# Designing a nanobody against Fe(2+) transport protein A

The surface this nanobody covers on Fe(2+) transport protein A, from Escherichia coli O157:H7, consists mainly of a helix and a neighboring strand. It offers nonpolar side chains, an exposed backbone edge and several charges.

Target sequence: MQYTPDTAWKITGFSREISPAYRQKLLSLGMLPGSSFNVVRVAPLGDPIHIETRRVSLVLRKKDLALLEVEAVSC

Starting nanobody: EVQLVESGGGLVQAGGSLRLFCAASGFTVSDYDVAWLRQAPGKRREWVATIFSIGILAYADSVKDRFTISRDNAKNTVSLQMNSLKPEDTAIYFCARVKDGYDFDDESDYDYWGQGTQVTVSS

Computed backbone of the complex, before any changes:
């Protein structure tokens, strides 16, 4: 999945490869099916990625986002 | 025995920088989510930043781009680098271990707290 600044994404699920412990951490961050996030910034090497939700800003890696199933929010 | 001890607080002029340290004992900081919170006089304790055991960093919007949370696993410490400080950043800063948390501002989501370190930003 190619994340670019100023794009919005909706979470539709979790990868089946996600561990239960990792899934619980994402849930505690509010990263759950039905919620959305905006990509704010991508570091020059493509990693890490800064995203925003309604309440928080997160810095995470592309591999962390790869554990989410998402769809672009536009049109 | 789980303990968290904050240090590095002080008086700094607006626009300045300060680095806070949280020394943990009784647990390994990389196995838990550890947060910084702050309490200004007459206000409720406010969440600032969390470093998650899985490496994700989370920041309150009021401090993003100015504060950086980090972890030194060798020293078993969590740090908060505070840049571009403003008078409204004046508060007692607490280090806390997350027990169970979806609402960062809910004090019941933290099971252990440090005693706090004072940060005062003068204009």
């Amino acid at each position: 999945m190619q994340y670019t600044p100023d794009t919005a994404w909706k979470i539709t699920g979790f990868s089946r490869e996600i561990s239960p412990a990792y899934r619980q951490k994402l849930l505690s961050l509010g990263m759950l099916p039905g919620s959305s996030f905006n990509v704010v910034r991508v570091a020059p090497l493509g990693d890490p990625i800064h995203i925003e939700t309604r309440r928080v800003s997160l810095v995470l890696r592309k591999k962390d986002l790869a554990l989410l199933e998402v769809e672009a929010v536009s049109c | 025995e789980v303990q968290l001890v904050e240090s590095g607080g002080g008086l700094v002029q607006a626009g300045g920088s300060l680095r806070l340290f949280c020394a943990a004992s009784g647990f390994t900081v990389s196995d838990y989510d550890v947060a910084w919170l702050r309490q200004a006089p007459g206000k409720r304790r406010e969440w600032v930043a969390t470093i998650f055991s899985i490496g994700i960093l989370a920041y309150a919007d009021s401090v993003k781009d100015r504060f950086t949370i980090s972890r030194d696993n060798a020293k078993n410490t969590v740090s908060l680098q505070m840049n571009s400080l403003k008078p409204e950043d004046t508060a007692i800063y607490f280090c806390a271990r997350v027990k169970d948390g979806y609402d960062f501002d809910d004090e019941s989501d933290y099971d252990y707290w440090g005693q706090g370190t004072q940060v005062t930003v003068s204009s």

Numbering is sequential along each chain and follows no antibody scheme. Every structure here is modelled, and every verdict on binding is a prediction rather than a measurement.

At the start, binder L57 and Y59 in CDR2 form backbone hydrogen bonds with target V59 and S57, respectively. Binder F52, I54 and I56 cover target Y22, K25, L29 and L60, while binder D33 and K64 make salt bridges with target K25 and E52. Framework W47 and CDR3 F104 meet target V56. Each candidate is built from the best design so far, called the reference, and compared with it.

1. F52T and Y59L together are predicted to diminish binding. In the reference, binder F52 rests on target L29, and binder Y59 lies against target V59. The candidate cannot be placed reliably. Removing two aromatic rings may cost nonpolar contact, but neither substitution can be blamed alone.

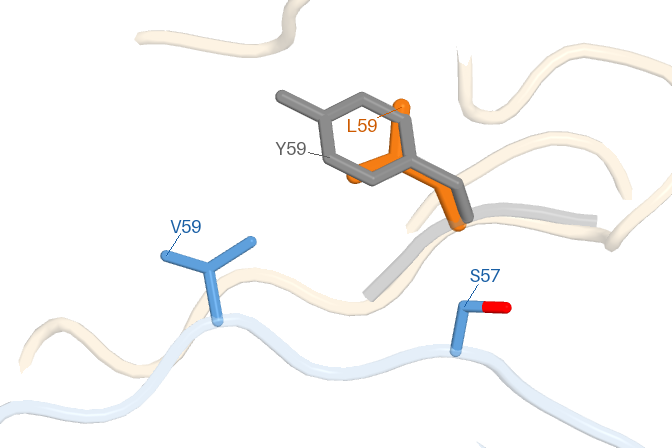
Y59L is shown with the old side chain in gray, the new one in orange, and target S57 and V59 in blue. Each close-up shows one of several predicted models, with close polar atoms joined by dashes; the text goes by what most predictions agree on, which may be fewer bonds.

2. With L57P and D103Y, the modelled interface deteriorates. Binder D103, in CDR3, has no steady partner, whereas L57 pairs with the backbone of target V59. Proline lacks an amide hydrogen and could disrupt that pairing, although the new pose is too uncertain to show this.

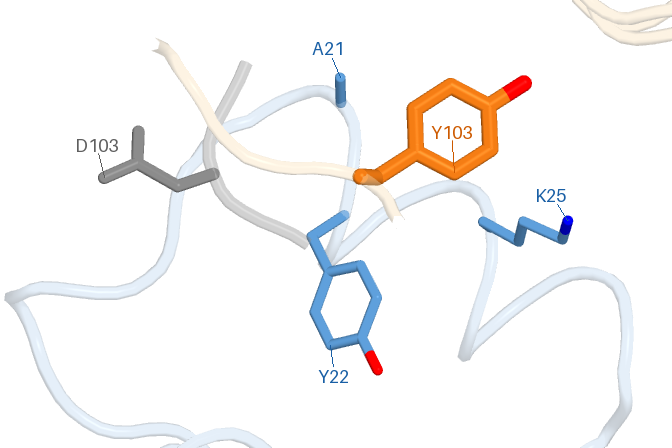
D103Y appears near target A21, Y22 and K25, with the old binder laid onto the new pose.

3. S53D is computed to be slightly favorable. This CDR2 serine only grazes target K25, while aspartate forms a salt bridge with it. The lysine apparently accommodates a second negative partner alongside binder D33. This candidate becomes the reference.

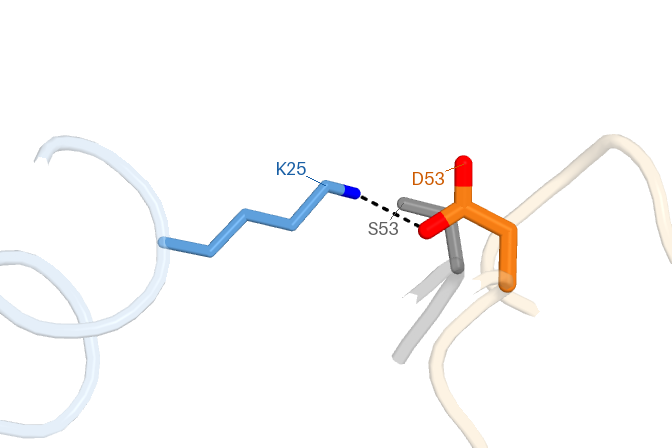
S53D is shown beside target K25.

4. When L57P is made alone, predicted affinity falls sharply. Leucine supplies both a backbone hydrogen bond and side-chain contact to target V59, and the proline variant has no dependable pose. The loss belongs to this one substitution, probably because proline is poorly suited to strand pairing.

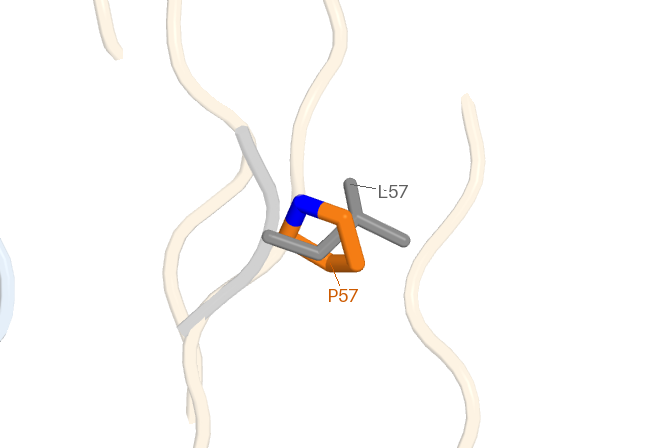
L57P is shown with the old binder laid onto the new pose and no target residue close enough to draw.

5. D53Q is predicted to diminish binding. Glutamine is polar but neutral, so it cannot reproduce the aspartate's salt bridge with target K25. Lost charge and added length may both matter, though the candidate's own contacts remain uncertain.

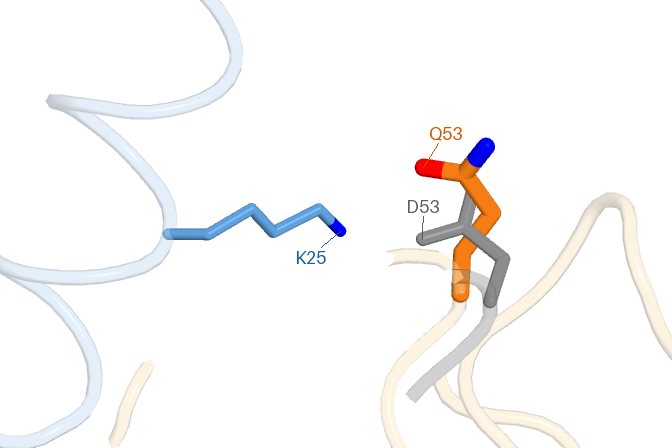
D53Q is shown beside target K25.

6. Combining A58H with Y102Q is computed to be strongly unfavorable. Binder A58 lightly brushes target L29, S57 and L58, and binder Y102 leans on target S28. No trustworthy pose emerges. Histidine may crowd the strand, or the tyrosine ring may be missed, and this pair cannot distinguish the two.

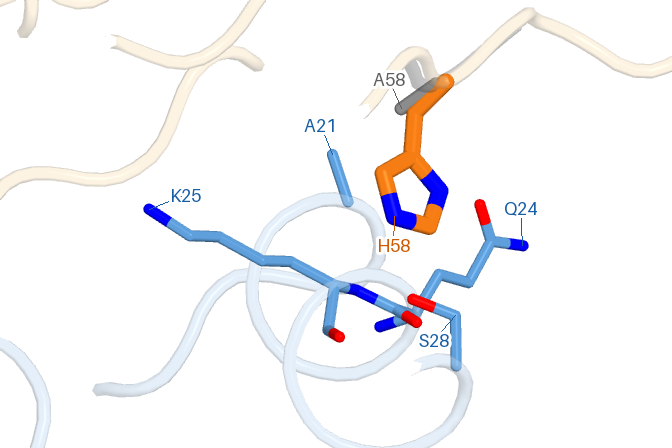
A58H appears near target A21, Q24, K25 and S28, with the old binder overlaid on the new pose.

7. F104W leaves predicted affinity about the same. Either ring at this CDR3 position contacts target L29 and V56, but with tryptophan, binder W47 loses its contact with target V56. The larger ring brings no evident net benefit and is not kept.

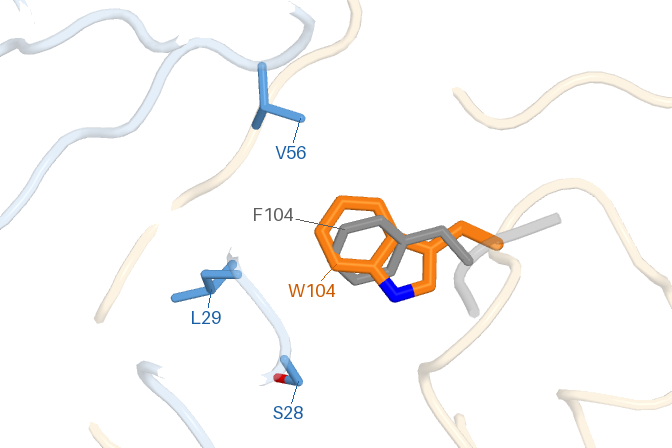
F104W is shown with target S28, L29 and V56.

8. With F52L and D105F, the modelled interface improves. Binder L52 retains contact with target L29 and adds target K25, whose long side chain is partly nonpolar. In CDR3, D105 has no steady partner, whereas F105 settles against target V56. Better nonpolar coverage at either site could explain the gain, and both substitutions enter the reference.

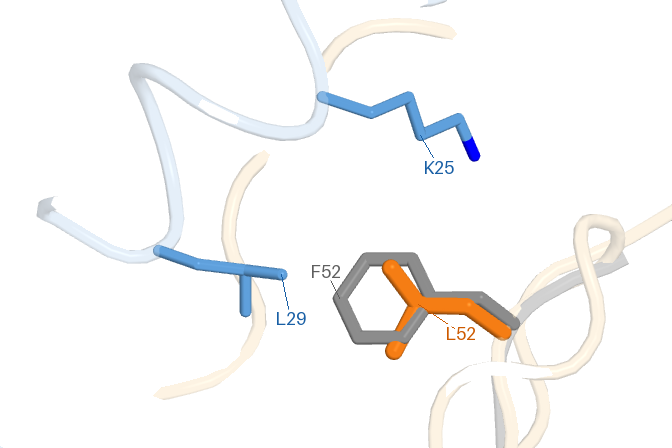
F52L is shown with target K25 and L29.

9. K99R with F104P is computed to be roughly neutral. Neither residue at binder position 99 engages the target steadily. Position 104 trades target L29 for S28, while binder F105 picks up target L29 and binder K64 adds packing against target E52. These shifts seem to balance out, and the reference stands.

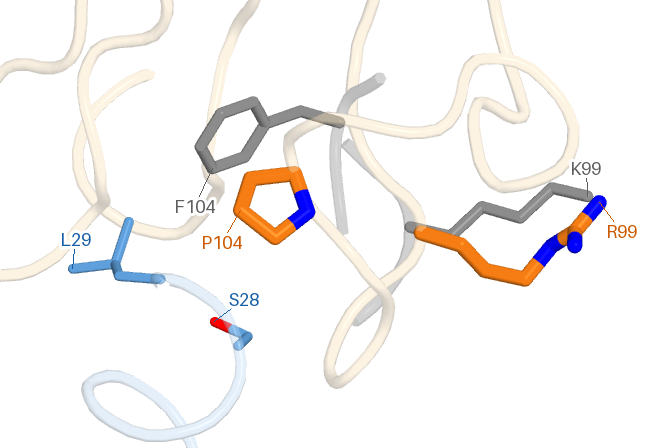
F104P and K99R are shown with target S28 and L29.

10. D53S and L57V together are predicted to diminish binding greatly. Serine gives up the salt bridge to target K25, and valine keeps the backbone bond to target V59 but loses the packing against it. Binder I56 also loses target D64. A new salt bridge between binder D103 and target R55 apparently cannot offset these combined losses.

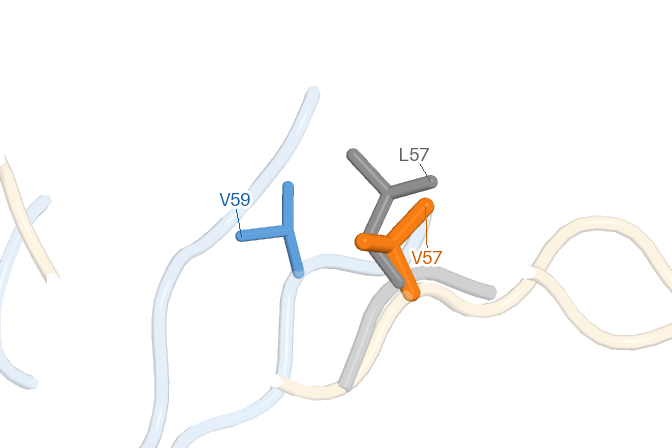
L57V is shown beside target V59.

11. After I54L and L57P, predicted affinity falls steeply. Binder I54 normally sits against target Y22 and K25, and binder L57 holds the target strand. The new arrangement is unreliable. Since L57P is very damaging alone, this result says little about I54L.

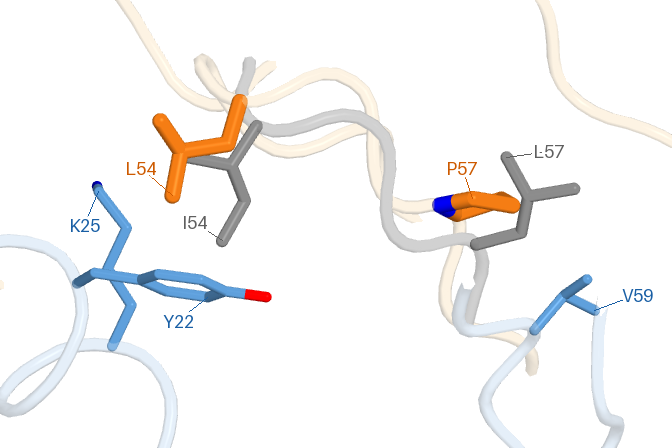
L57P and I54L are shown with target Y22, K25 and V59.

12. With D53W and I56N, the modelled interface deteriorates severely. Tryptophan removes a charge facing target K25, while asparagine puts a polar group where isoleucine contacts target L29, L60 and D64. Either could hurt, and there is no credible pose to inspect.

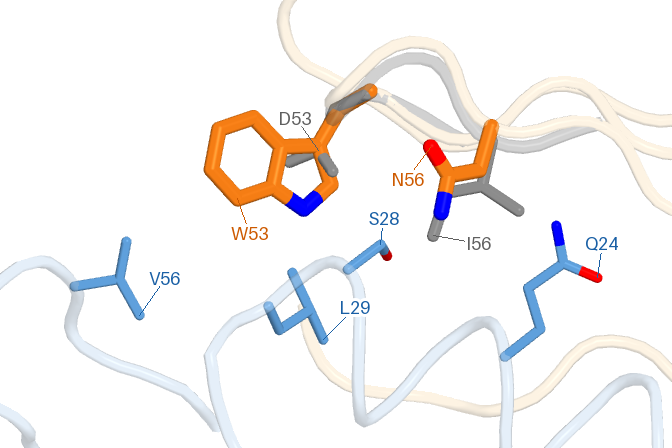
I56N and D53W appear with target Q24, S28, L29 and V56, the old binder overlaid on the new pose.

13. L57I is computed to be slightly unfavorable. The backbone bond to target V59 survives, but the side-chain contact disappears, as it does with valine. Elsewhere, binder A58 gains contact with target V56, and binder D65 loses a salt bridge with target R41. Branching next to the backbone may fit this site less well than leucine's shape.

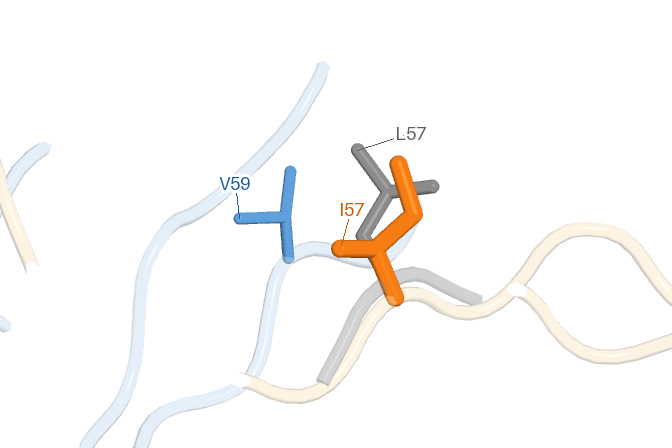
L57I is shown beside target V59.

14. With D53E, predicted affinity falls. Glutamate keeps the negative charge, yet the salt bridge with target K25 gives way to a glancing contact. Its extra methylene probably misplaces the carboxylate, suggesting that length matters along with charge.

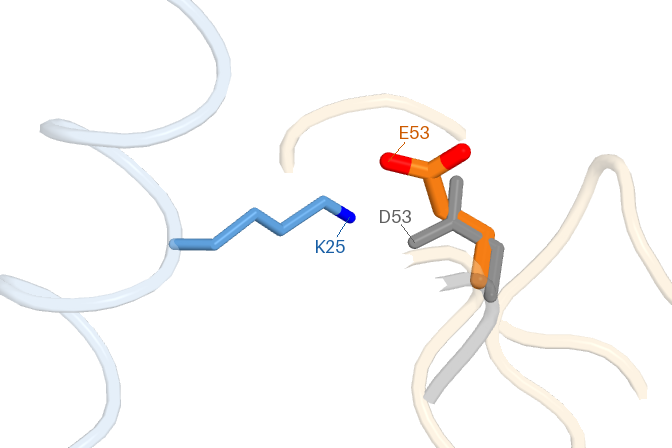
D53E is shown beside target K25.

15. D53W plus F104S is computed to be highly unfavorable. The pair removes the aspartate that bridges to target K25 and the ring that covers target L29, and the binder's placement becomes uncertain. Both candidates containing W53 fare badly, but neither isolates it.

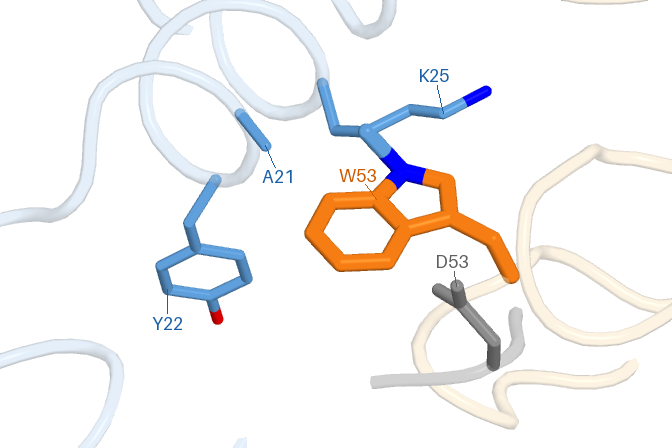
D53W is shown with target A21, Y22 and K25.

16. D103S with F104P is predicted to boost binding. Binder D103 rests against target S28 in the current reference, and serine mostly withdraws from it. Binder P104 contacts target S28 while retaining target L29, which binder F105 now reaches too. Because F104P gives no gain alongside K99R, the smaller, neutral neighbor may help proline fit, though D103S could also help independently. Both substitutions are kept.

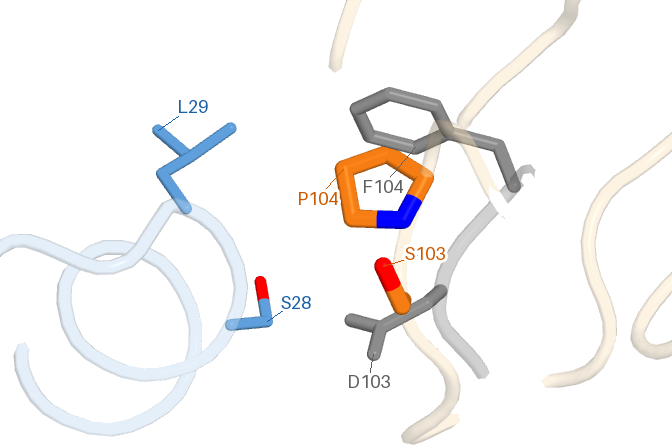
F104P and D103S are shown with target S28 and L29.

Candidate 16 is the best design overall, carrying F52L, S53D, D103S, F104P and D105F. Its predicted binding is far better than that of the starting nanobody, and its interface is modelled with moderate confidence.

Final nanobody: EVQLVESGGGLVQAGGSLRLFCAASGFTVSDYDVAWLRQAPGKRREWVATILDIGILAYADSVKDRFTISRDNAKNTVSLQMNSLKPEDTAIYFCARVKDGYSPFDESDYDYWGQGTQVTVSS

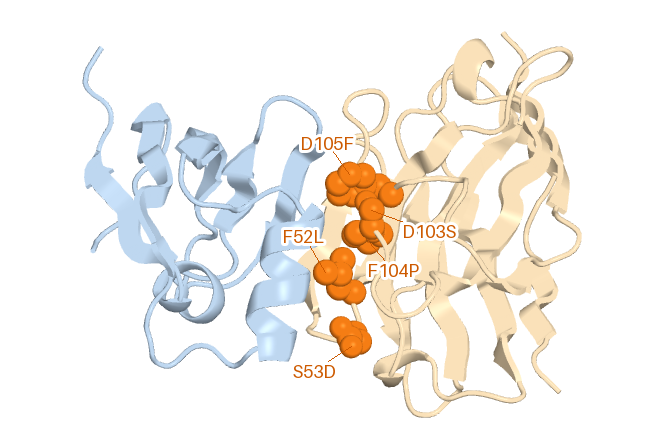
The final complex shows the target in pale blue and the binder in pale orange, with side chains that differ from the start as orange spheres.

The predictions favor a binder that pairs with the target strand and covers the nonpolar patch beside it. Binder L57 and Y59 supply the backbone pairing, with leucine the best residue tried at 57. Nonpolar L52, I54 and I56 cover target Y22, K25, L29 and L60. In CDR3, the favored combination is a small S103, a compact P104 and an aromatic F105, lying over target S28, L29 and V56.

Around this core, the models favor short acidic side chains facing target K25, particularly binder D53 alongside the unchanged D33. Framework W47, K64 and D65 meet target V56, E52 and R41, although no candidate tests their importance. The clearest things to avoid are proline at binder position 57 and a neutral or longer residue at 53, with a milder warning against β-branching at 57. Polar replacements at 52, 56 and 104 and a bulky residue at 58 are also suspect, but that evidence comes only from paired substitutions.